Biochemist: The target is a Myb/SANT-like domain-containing protein from Poaceae, with this sequence: MLLDVDLLLKLHCHRFNMTQNRAKWTTRYEKGLVEILTEYNLSHYRGQNGWTTEGWNQVVKELNNLYPEARFTKDQVQDKEAQLKKHYKNIKSIVNRSGISWNGVACVINTTPEKWEEIIAEDSKLKMYEGKKFPLV

The starting minibinder is: EEEEEEESEDEQEEEYLILMMYIAYQEFSEIIRRASSKGGSEKGEEEVEEAVEEWKEVVRRFEERLERIRERRRRRD

Backbone model:
């Protein structure tokens, strides 16, 4: 059984890589990206308006060194970082509201269904986070 | 200066740290889910034990780093 599933997953991953770049990002790759961004954040690769061109080139180089099979371009990495920043801002806006808490071990935004109704009524984009488990914001 | 709130290095560092924790939790959850499908094999149990220990270390490092960042930000206020 596991051999059949493993083979199918390998074949699916191969086909996926050959057809499109649009769905390359697994959790493993996202983790690697954020780790690299964190490591280089306090370095000379940062300028006044965010990352310098050299900074982005270094981030992309390091990410592709870790995961050469993915062959990320600079545009793909920049787009993913922007997407992640949007997630962070949305999560932060939820956690900053009154009556919301989190549990570091359980990584859950703790609030009542009634509070969620209030949050979504004020900003419907936040519905996608209802019931999600997050480590912290 | 007063207008650097949206551009502060400390704010950006906290953002990446929180995202790293979120992503690490997703990875930990996936490992636990996979191990459950293996039905209690010795290999699956070993993977769970390793993942739990890695997760504890991730949480410890996260809390330590976050406190340092938030302390720096408090001093700036």
């Amino acid at each position: 059984m596991l051999l059949d599933v493993d083979l199918l997953l390998k074949l699916h991953c191969h086909r996926f890589n050959m057809t499109q770049n649009r769905a390359k990002w697994t959790t493993r790759y996202e983790k690697g990206l954020v780790e690299i961004l964190t490591e280089y954040n306090l370095s000379h690769y940062r300028g006044q308006n965010g990352w310098t061109t050299e900074g982005w080139n270094q981030v992309v180089k390091e990410l592709n060194n870790l995961y050469p099979e993915a062959r990320f371009t600079k545009d793909q990495v920049q787009d993913k970082e922007a997407q992640l920043k949007k997630h962070y801002k949305n999560i932060k806006s939820i956690v900053n509201r009154s009556g919301i808490s989190w549990n570091g071990v359980a990584c859950v935004i703790n609030t009542t269904p009634e509070k969620w109704e209030e949050i979504i009524a004020e900003d419907s984009k936040l519905k996608m986070y209802e019931g999600k488990k997050f480590p912290l914001v | 200066e007063e207008e650097e709130e949206e551009e502060s290095e400390d704010e950006q560092e906290e953002e990446y740290l929180i995202l790293m924790m979120y992503i690490a939790y997703q990875e930990f959850s996936e490992i636990i889910r996979r191990a459950s499908s293996k039905g209690g094999s010795e290999k699956g149990e070993e993977e769970v034990e390793e993942a739990v220990e890695e997760w504890k270390e991730v949480v410890r490092r996260f809390e330590e780093r976050l406190e340092r960042i938030r302390e720096r930000r408090r001093r700036r206020d």

Structural biologist: Every structure and binding effect we discuss is a computational prediction, not a measurement.

Biochemist: The first mutant swaps E to R at position 9, in the binder's first helix. The starting design has no reliable placement, so the glutamate's contacts are unknown. Tighter or looser binding?

Structural biologist: Tighter, by prediction, so this becomes the current lead. R9 rests against target L42 and S43, and its backbone hydrogen-bonds to target N41. Arginine's long side chain may suit lying along that loop.

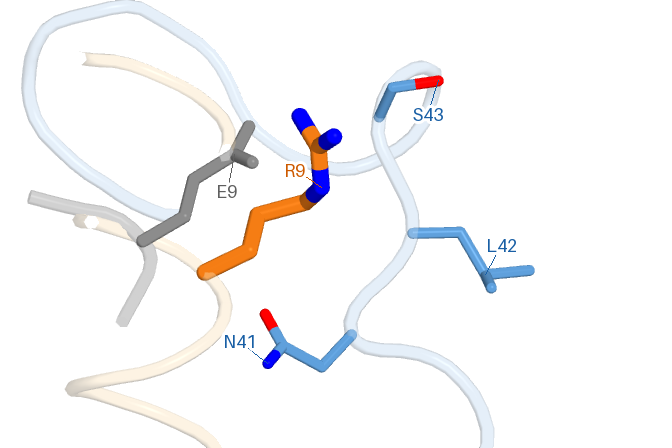
E to R at binder position 9, with the old side chain gray, the new one orange and target N41, L42 and S43 blue. The close-ups each come from a single predicted structure, whose polar contacts are dashed; the text goes by what most predictions agree on, which may be fewer bonds.

Biochemist: Next come E to Q at position 13 and Y to M at 22. E13 grazes target T38 and N41; Y22 has no consistent partner. True or false: the pair weakens binding.

Structural biologist: False, predicted binding strengthens, and both swaps stay. The binder shifts, and Q13 hydrogen-bonds to target N41 and the T38 backbone while touching L42. M22 still lacks a partner. An amide can donate hydrogen bonds where glutamate cannot, which may help, though neither swap is isolated.

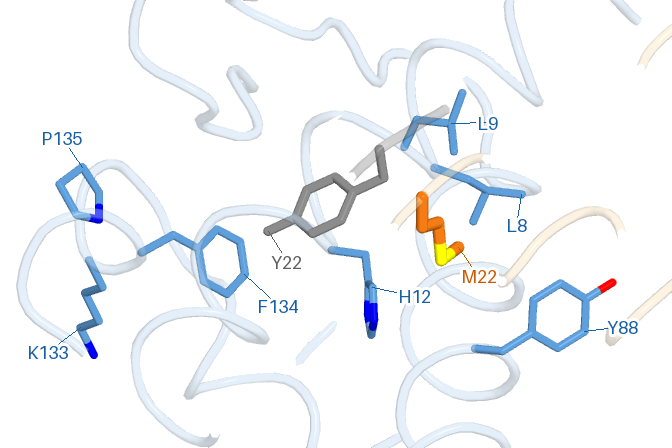
Y to M at binder position 22, with target Y88, K133, F134 and P135.

Biochemist: Now Q to W at position 12 and Y to R at 16. On the target, Q12 touches N41 and R46 and hydrogen-bonds to K85; Y16 lies against L37, T38, N41 and W51, hydrogen-bonding to W51 and E81. Should I expect binding to stay intact, or change?

Structural biologist: Expect a large change for the worse, with no dependable placement. Tryptophan could crowd the loop, or arginine could suit tyrosine's partly nonpolar site poorly. Neither is kept.

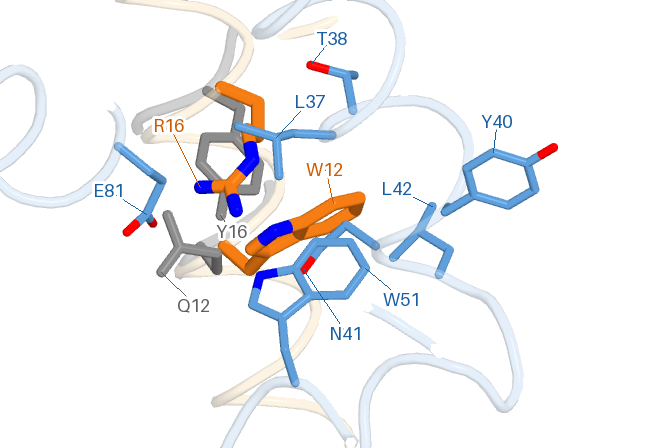
Q to W at binder position 12 and Y to R at 16, overlaid on the earlier pose, with target L37, T38, N41, W51 and E81.

Biochemist: Take E to Y at position 15 and M back to Y at 22. E15 touches target Y88, and M22 nothing consistently. Might this mutant bind more poorly?

Structural biologist: Yes, far poorer binding is expected, so both are dropped. Y15 meets target E81, K85 and Y88, and Y22 reaches target L136. But the binder moves, and its R9, Q12 and Q13 lose hydrogen bonds. Accommodating the rings may pull that polar patch out of register.

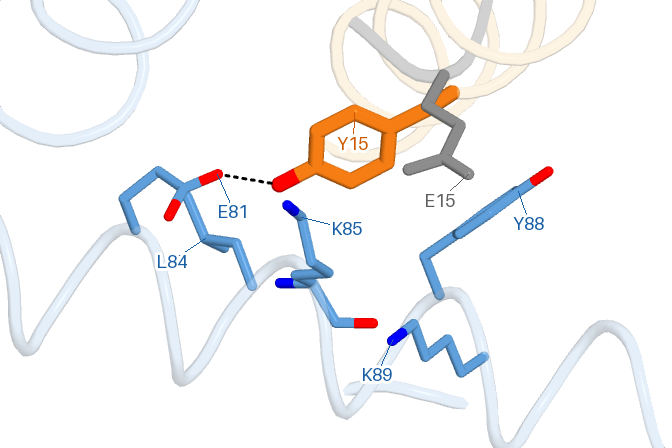
E to Y at binder position 15, with target E81, L84, K85 and Y88.

Biochemist: Binder L19 nestles against target L84 and Y88. Would L to Y at position 19 hurt how the binder sticks?

Structural biologist: Yes, it's predicted to hurt badly, leaving no trustworthy bound arrangement. This hydrophobic spot probably cannot accommodate a larger ring with a polar tip. Leucine stays.

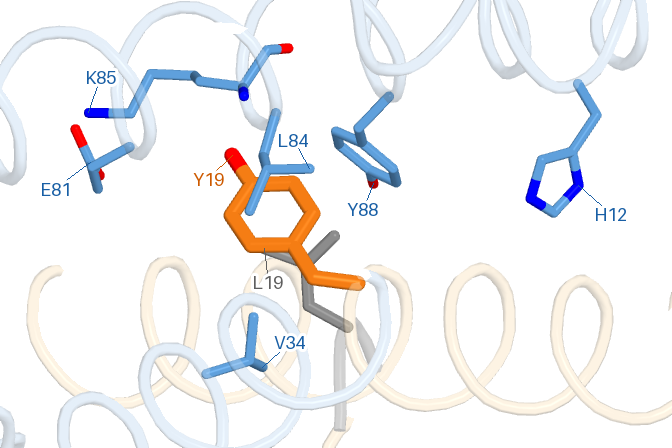
L to Y at binder position 19, with target V34, L84, K85 and Y88.

Biochemist: Consider R to K at position 9 and R to H at 70. R9 contacts target N41, L42 and R46; R70, in the second helix, has no regular partner. In what direction, if any, would binding move?

Structural biologist: Predicted binding stays about put, and the current lead stands. Despite a shift, K9 keeps those partners and hydrogen-bonds to the backbone of target S43, while H70 remains unengaged. Another long, positive side chain seems acceptable at 9.

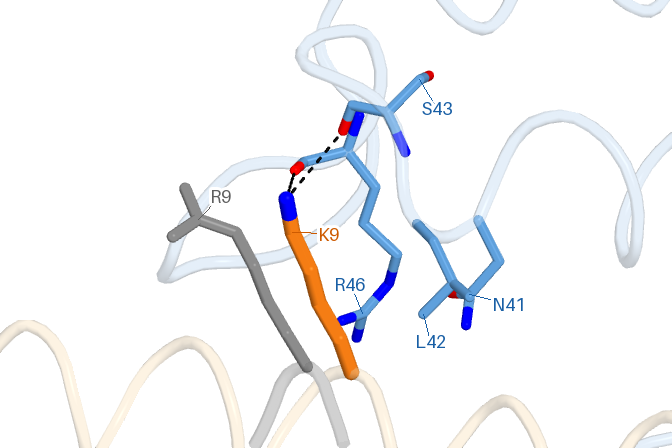
R to K at binder position 9, with target N41, L42, S43 and R46.

Biochemist: What about Y to L at position 16 with L to F at 66? Y16 has its contacts around target L37, W51 and E81; L66 has no lasting ones. Tighter or looser?

Structural biologist: Much looser in the prediction, with no convincing placement, so neither is kept. Leucine's side chain cannot hydrogen-bond, which may matter at this partly polar site, but phenylalanine could also disturb the binder's own packing.

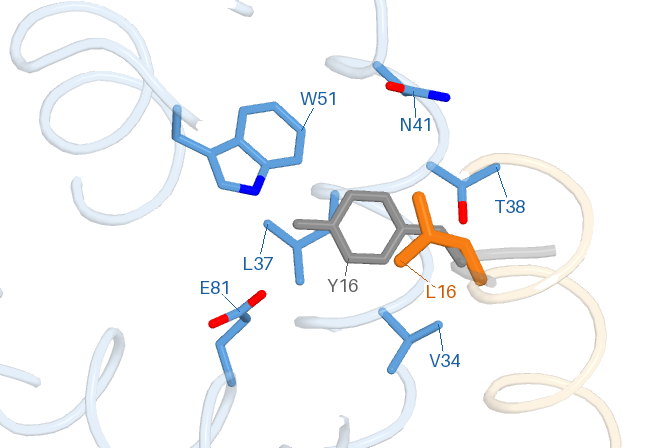
Y to L at binder position 16, with target L37, T38, W51 and E81.

Biochemist: That same tyrosine now goes Y to N at position 16, alongside I to L at 23. I23 touches target E30, K31 and V34. True or false: this makes a weaker binder.

Structural biologist: False, it's modelled as stronger and becomes the current lead. N16 sits against target L37 and T38, and L23 against target E30, K31 and L136. The binder resettles, with R9 lying more fully along the target loop. A small polar residue at 16 may permit that fit, but the swaps can't be credited separately.

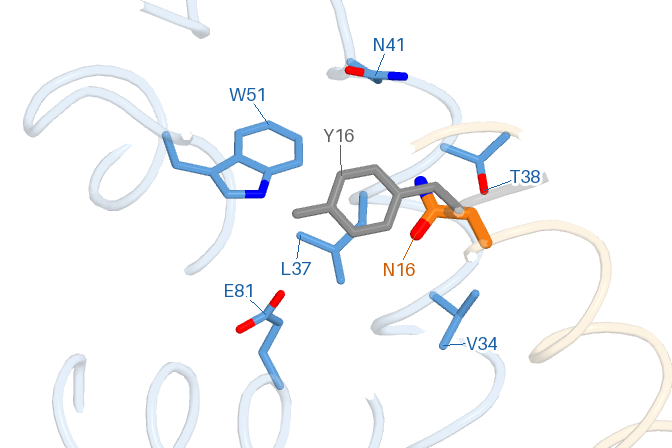
Y to N at binder position 16, with target L37, T38, W51 and E81.

Biochemist: Next are Y to A at position 25 and Q to M at 26. Y25 covers target A106, C107, K133 and F134, hydrogen-bonding to the A106 backbone. Q26 touches target V137 and hydrogen-bonds to T27. Should I expect binding to survive intact?

Structural biologist: No, expect it to worsen sharply, with no clear docking position. Alanine removes a broad packing surface and methionine removes an amide, so either loss could contribute. Both swaps are discarded.

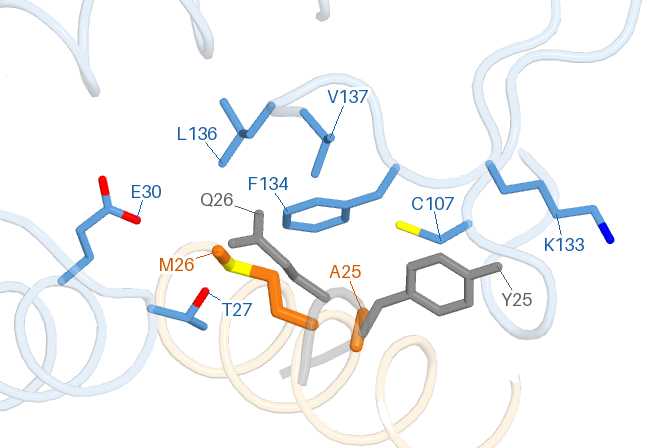
Y to A at binder position 25 and Q to M at 26, overlaid on the earlier pose, with target T27, C107, F134 and V137.

Biochemist: Then R to S at position 9 and Q to T at 13. R9 spans target N41, L42, S43 and R46; Q13 hydrogen-bonds to target T38 and N41. Might this mutant bind more poorly?

Structural biologist: Yes, much poorer binding is expected, and its placement is uncertain. Both replacements are polar but short, so they may fail to reach those partners. The current lead stands.

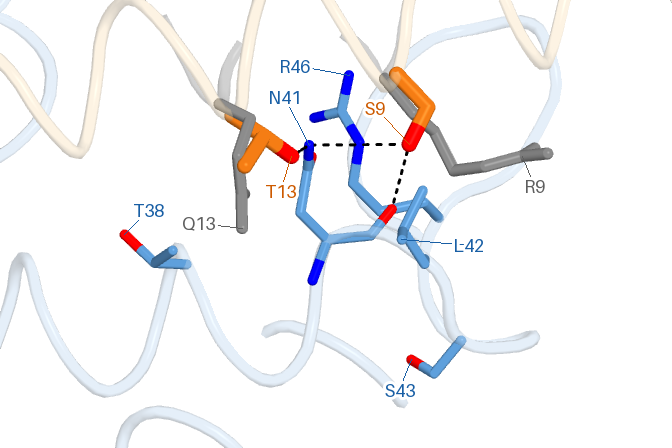
R to S at binder position 9 and Q to T at 13, with target T38, N41, L42, S43 and R46.

Biochemist: Binder E27 forms a salt bridge with target K31. Would E to L at position 27 hurt?

Structural biologist: Yes, it's predicted to hurt greatly, and no reliable complex emerges. Leucine cannot pair with lysine's positive charge, which probably explains the loss. Glutamate stays.

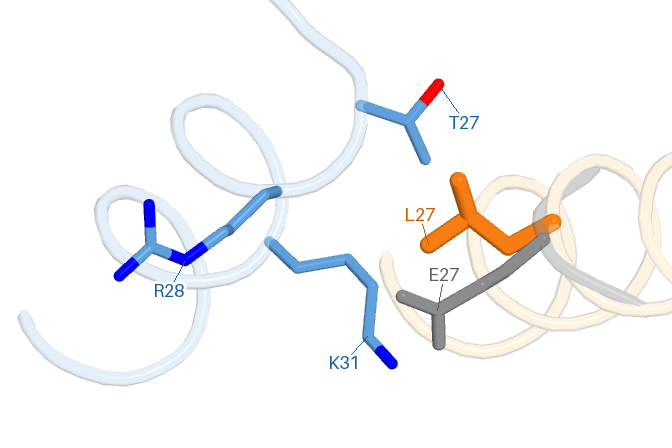
E to L at binder position 27, overlaid on the earlier pose, with target T27, R28 and K31.

Biochemist: Now M to L at position 20 and F to Y at 62. M20 leans on target V34 and E35; F62, in the second helix, has no stable target contact. Which way, if any, would binding move?

Structural biologist: Upward, by prediction, and both join the current lead. L20 keeps the same partners, and Y62 just brushes target E35. Binder N16 gains target V34 and binder E30 hydrogen-bonds to target T27, while binder L19 and W55 lose contacts. These mixed changes don't clearly explain the gain.

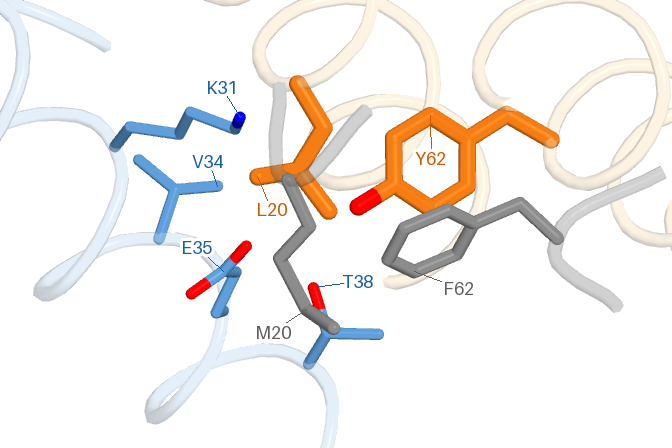
M to L at binder position 20 and F to Y at 62, with target K31, V34, E35 and T38.

Biochemist: Suppose N returns to Y at position 16, with E to L at 27. N16 touches target V34, L37 and T38; E27 now forms salt bridges with target R28 and K31. Tighter or looser?

Structural biologist: Far looser, as computed, without a credible placement, so both are dropped. The swap at 27 is already damaging alone, so this says little about tyrosine.

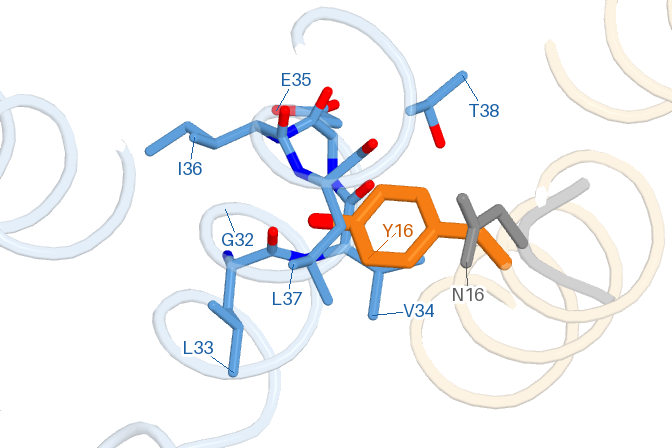
N to Y at binder position 16, overlaid on the earlier pose, with target V34, L37 and T38.

Biochemist: Binder Q12 still touches target N41 and R46 and hydrogen-bonds to K85. True or false: Q to L at position 12 weakens binding.

Structural biologist: True, predicted binding weakens, so glutamine stays. L12 keeps target N41 and R46 but loses the hydrogen bond. The binder shifts, and its S8 and R9 lose loop contacts, suggesting that the amide helps align this stretch.

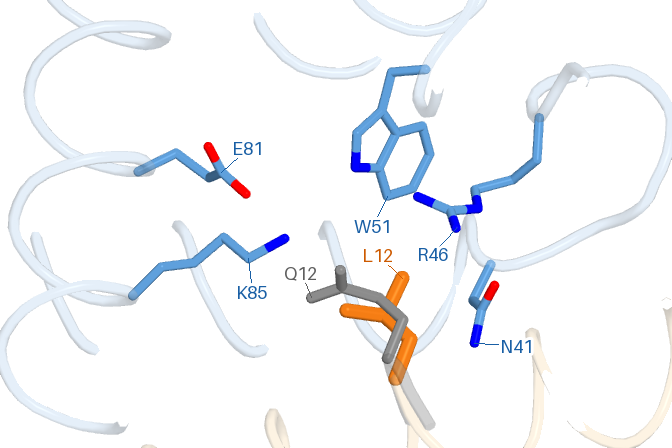
Q to L at binder position 12, with target N41, R46 and K85.

Biochemist: Binder Y25 now lies against target C107, V108, I109 and F134. Should I expect Y to N at position 25 to leave binding intact, or change it?

Structural biologist: Expect it to stay roughly intact, although N25 retains only target F134. The ring's broad packing apparently adds little. The current lead keeps tyrosine.

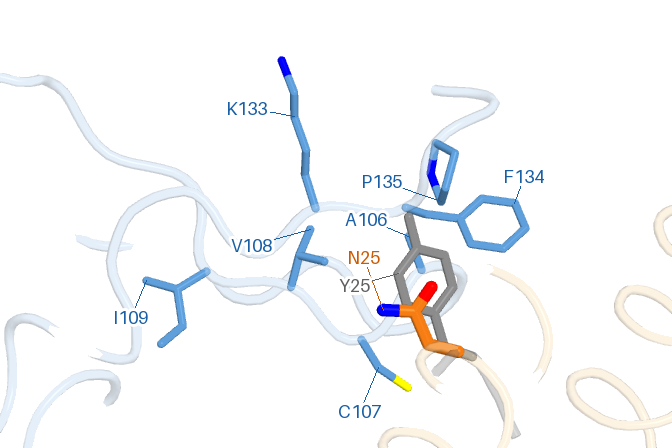
Y to N at binder position 25, with target C107, V108, I109 and F134.

Biochemist: Take Y to T at position 25 with E to L at 27, replacing that same ring and the partner of target R28 and K31. Might this mutant bind more poorly?

Structural biologist: Yes, far poorer binding is expected, with no settled position, and neither is kept. Losing the salt bridges could account for it; threonine's own effect is unresolved.

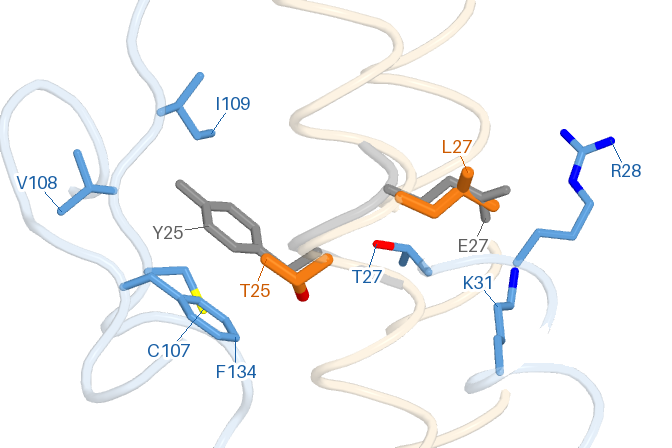
Y to T at binder position 25 and E to L at 27, overlaid on the earlier pose, with target R28, K31, C107 and F134.

Biochemist: Binder E5, early in the first helix, has no persistent target contact. Would E to R at position 5 hurt?

Structural biologist: No, no real effect is predicted, and it isn't adopted. The binder shifts, R5 meets target Q48, and binder W55 regains target V105. These contacts may be too peripheral to matter.

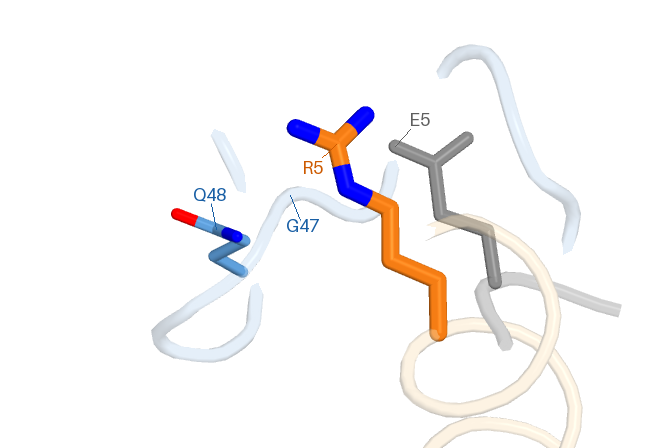
E to R at binder position 5, with target G47 and Q48.

Biochemist: Which design comes out best overall?

Structural biologist: The current lead, carrying the swaps to R9, Q13, N16, L20, M22, L23 and Y62. It's predicted to bind far better than the start, with a confidently modelled interface: EEEEEEESRDEQQEENLILLMMLAYQEFSEIIRRASSKGGSEKGEEEVEEAVEEWKEVVRRYEERLERIRERRRRRD

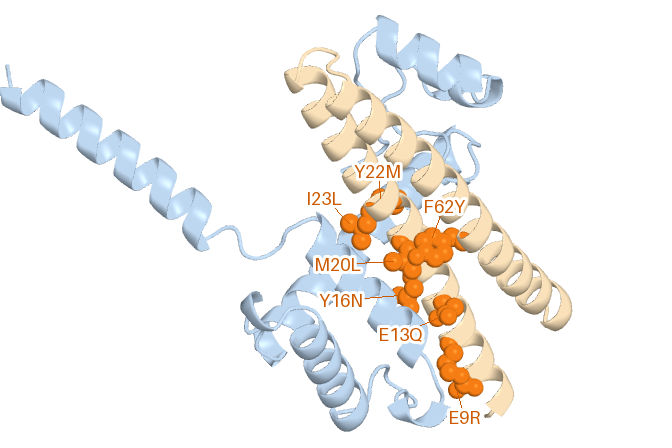
The whole final complex, with the target pale blue, the binder pale orange and side chains that differ from the start as orange spheres.

Biochemist: So what does this target want from a binder?

Structural biologist: The predictions favor an interface carried by the first helix, with polar ends around a hydrophobic middle. At one end, they favor a long, positive residue at 9 along the target's N41 to R46 stretch, and hydrogen-bonding glutamines at 12 and 13. Asparagine fits at 16, though the evidence at 13 and 16 comes from paired swaps.

In the middle, they favor aliphatic side chains: leucine at 19 against target L84 and Y88, and leucines at 20 and 23 around target V34. Binder I18 and M22 meet target W102. Of these, only position 19 is tested alone. At the other end, binder Q26 and E30 hydrogen-bond to target T27, and glutamate is strongly favored at 27, opposite target R28 and K31.

Positions 5 and 25 show some latitude. The predictions argue against tyrosine at 19, shortening 9 and 13 together, and trading the polar side chains at 12 or 27 for leucine.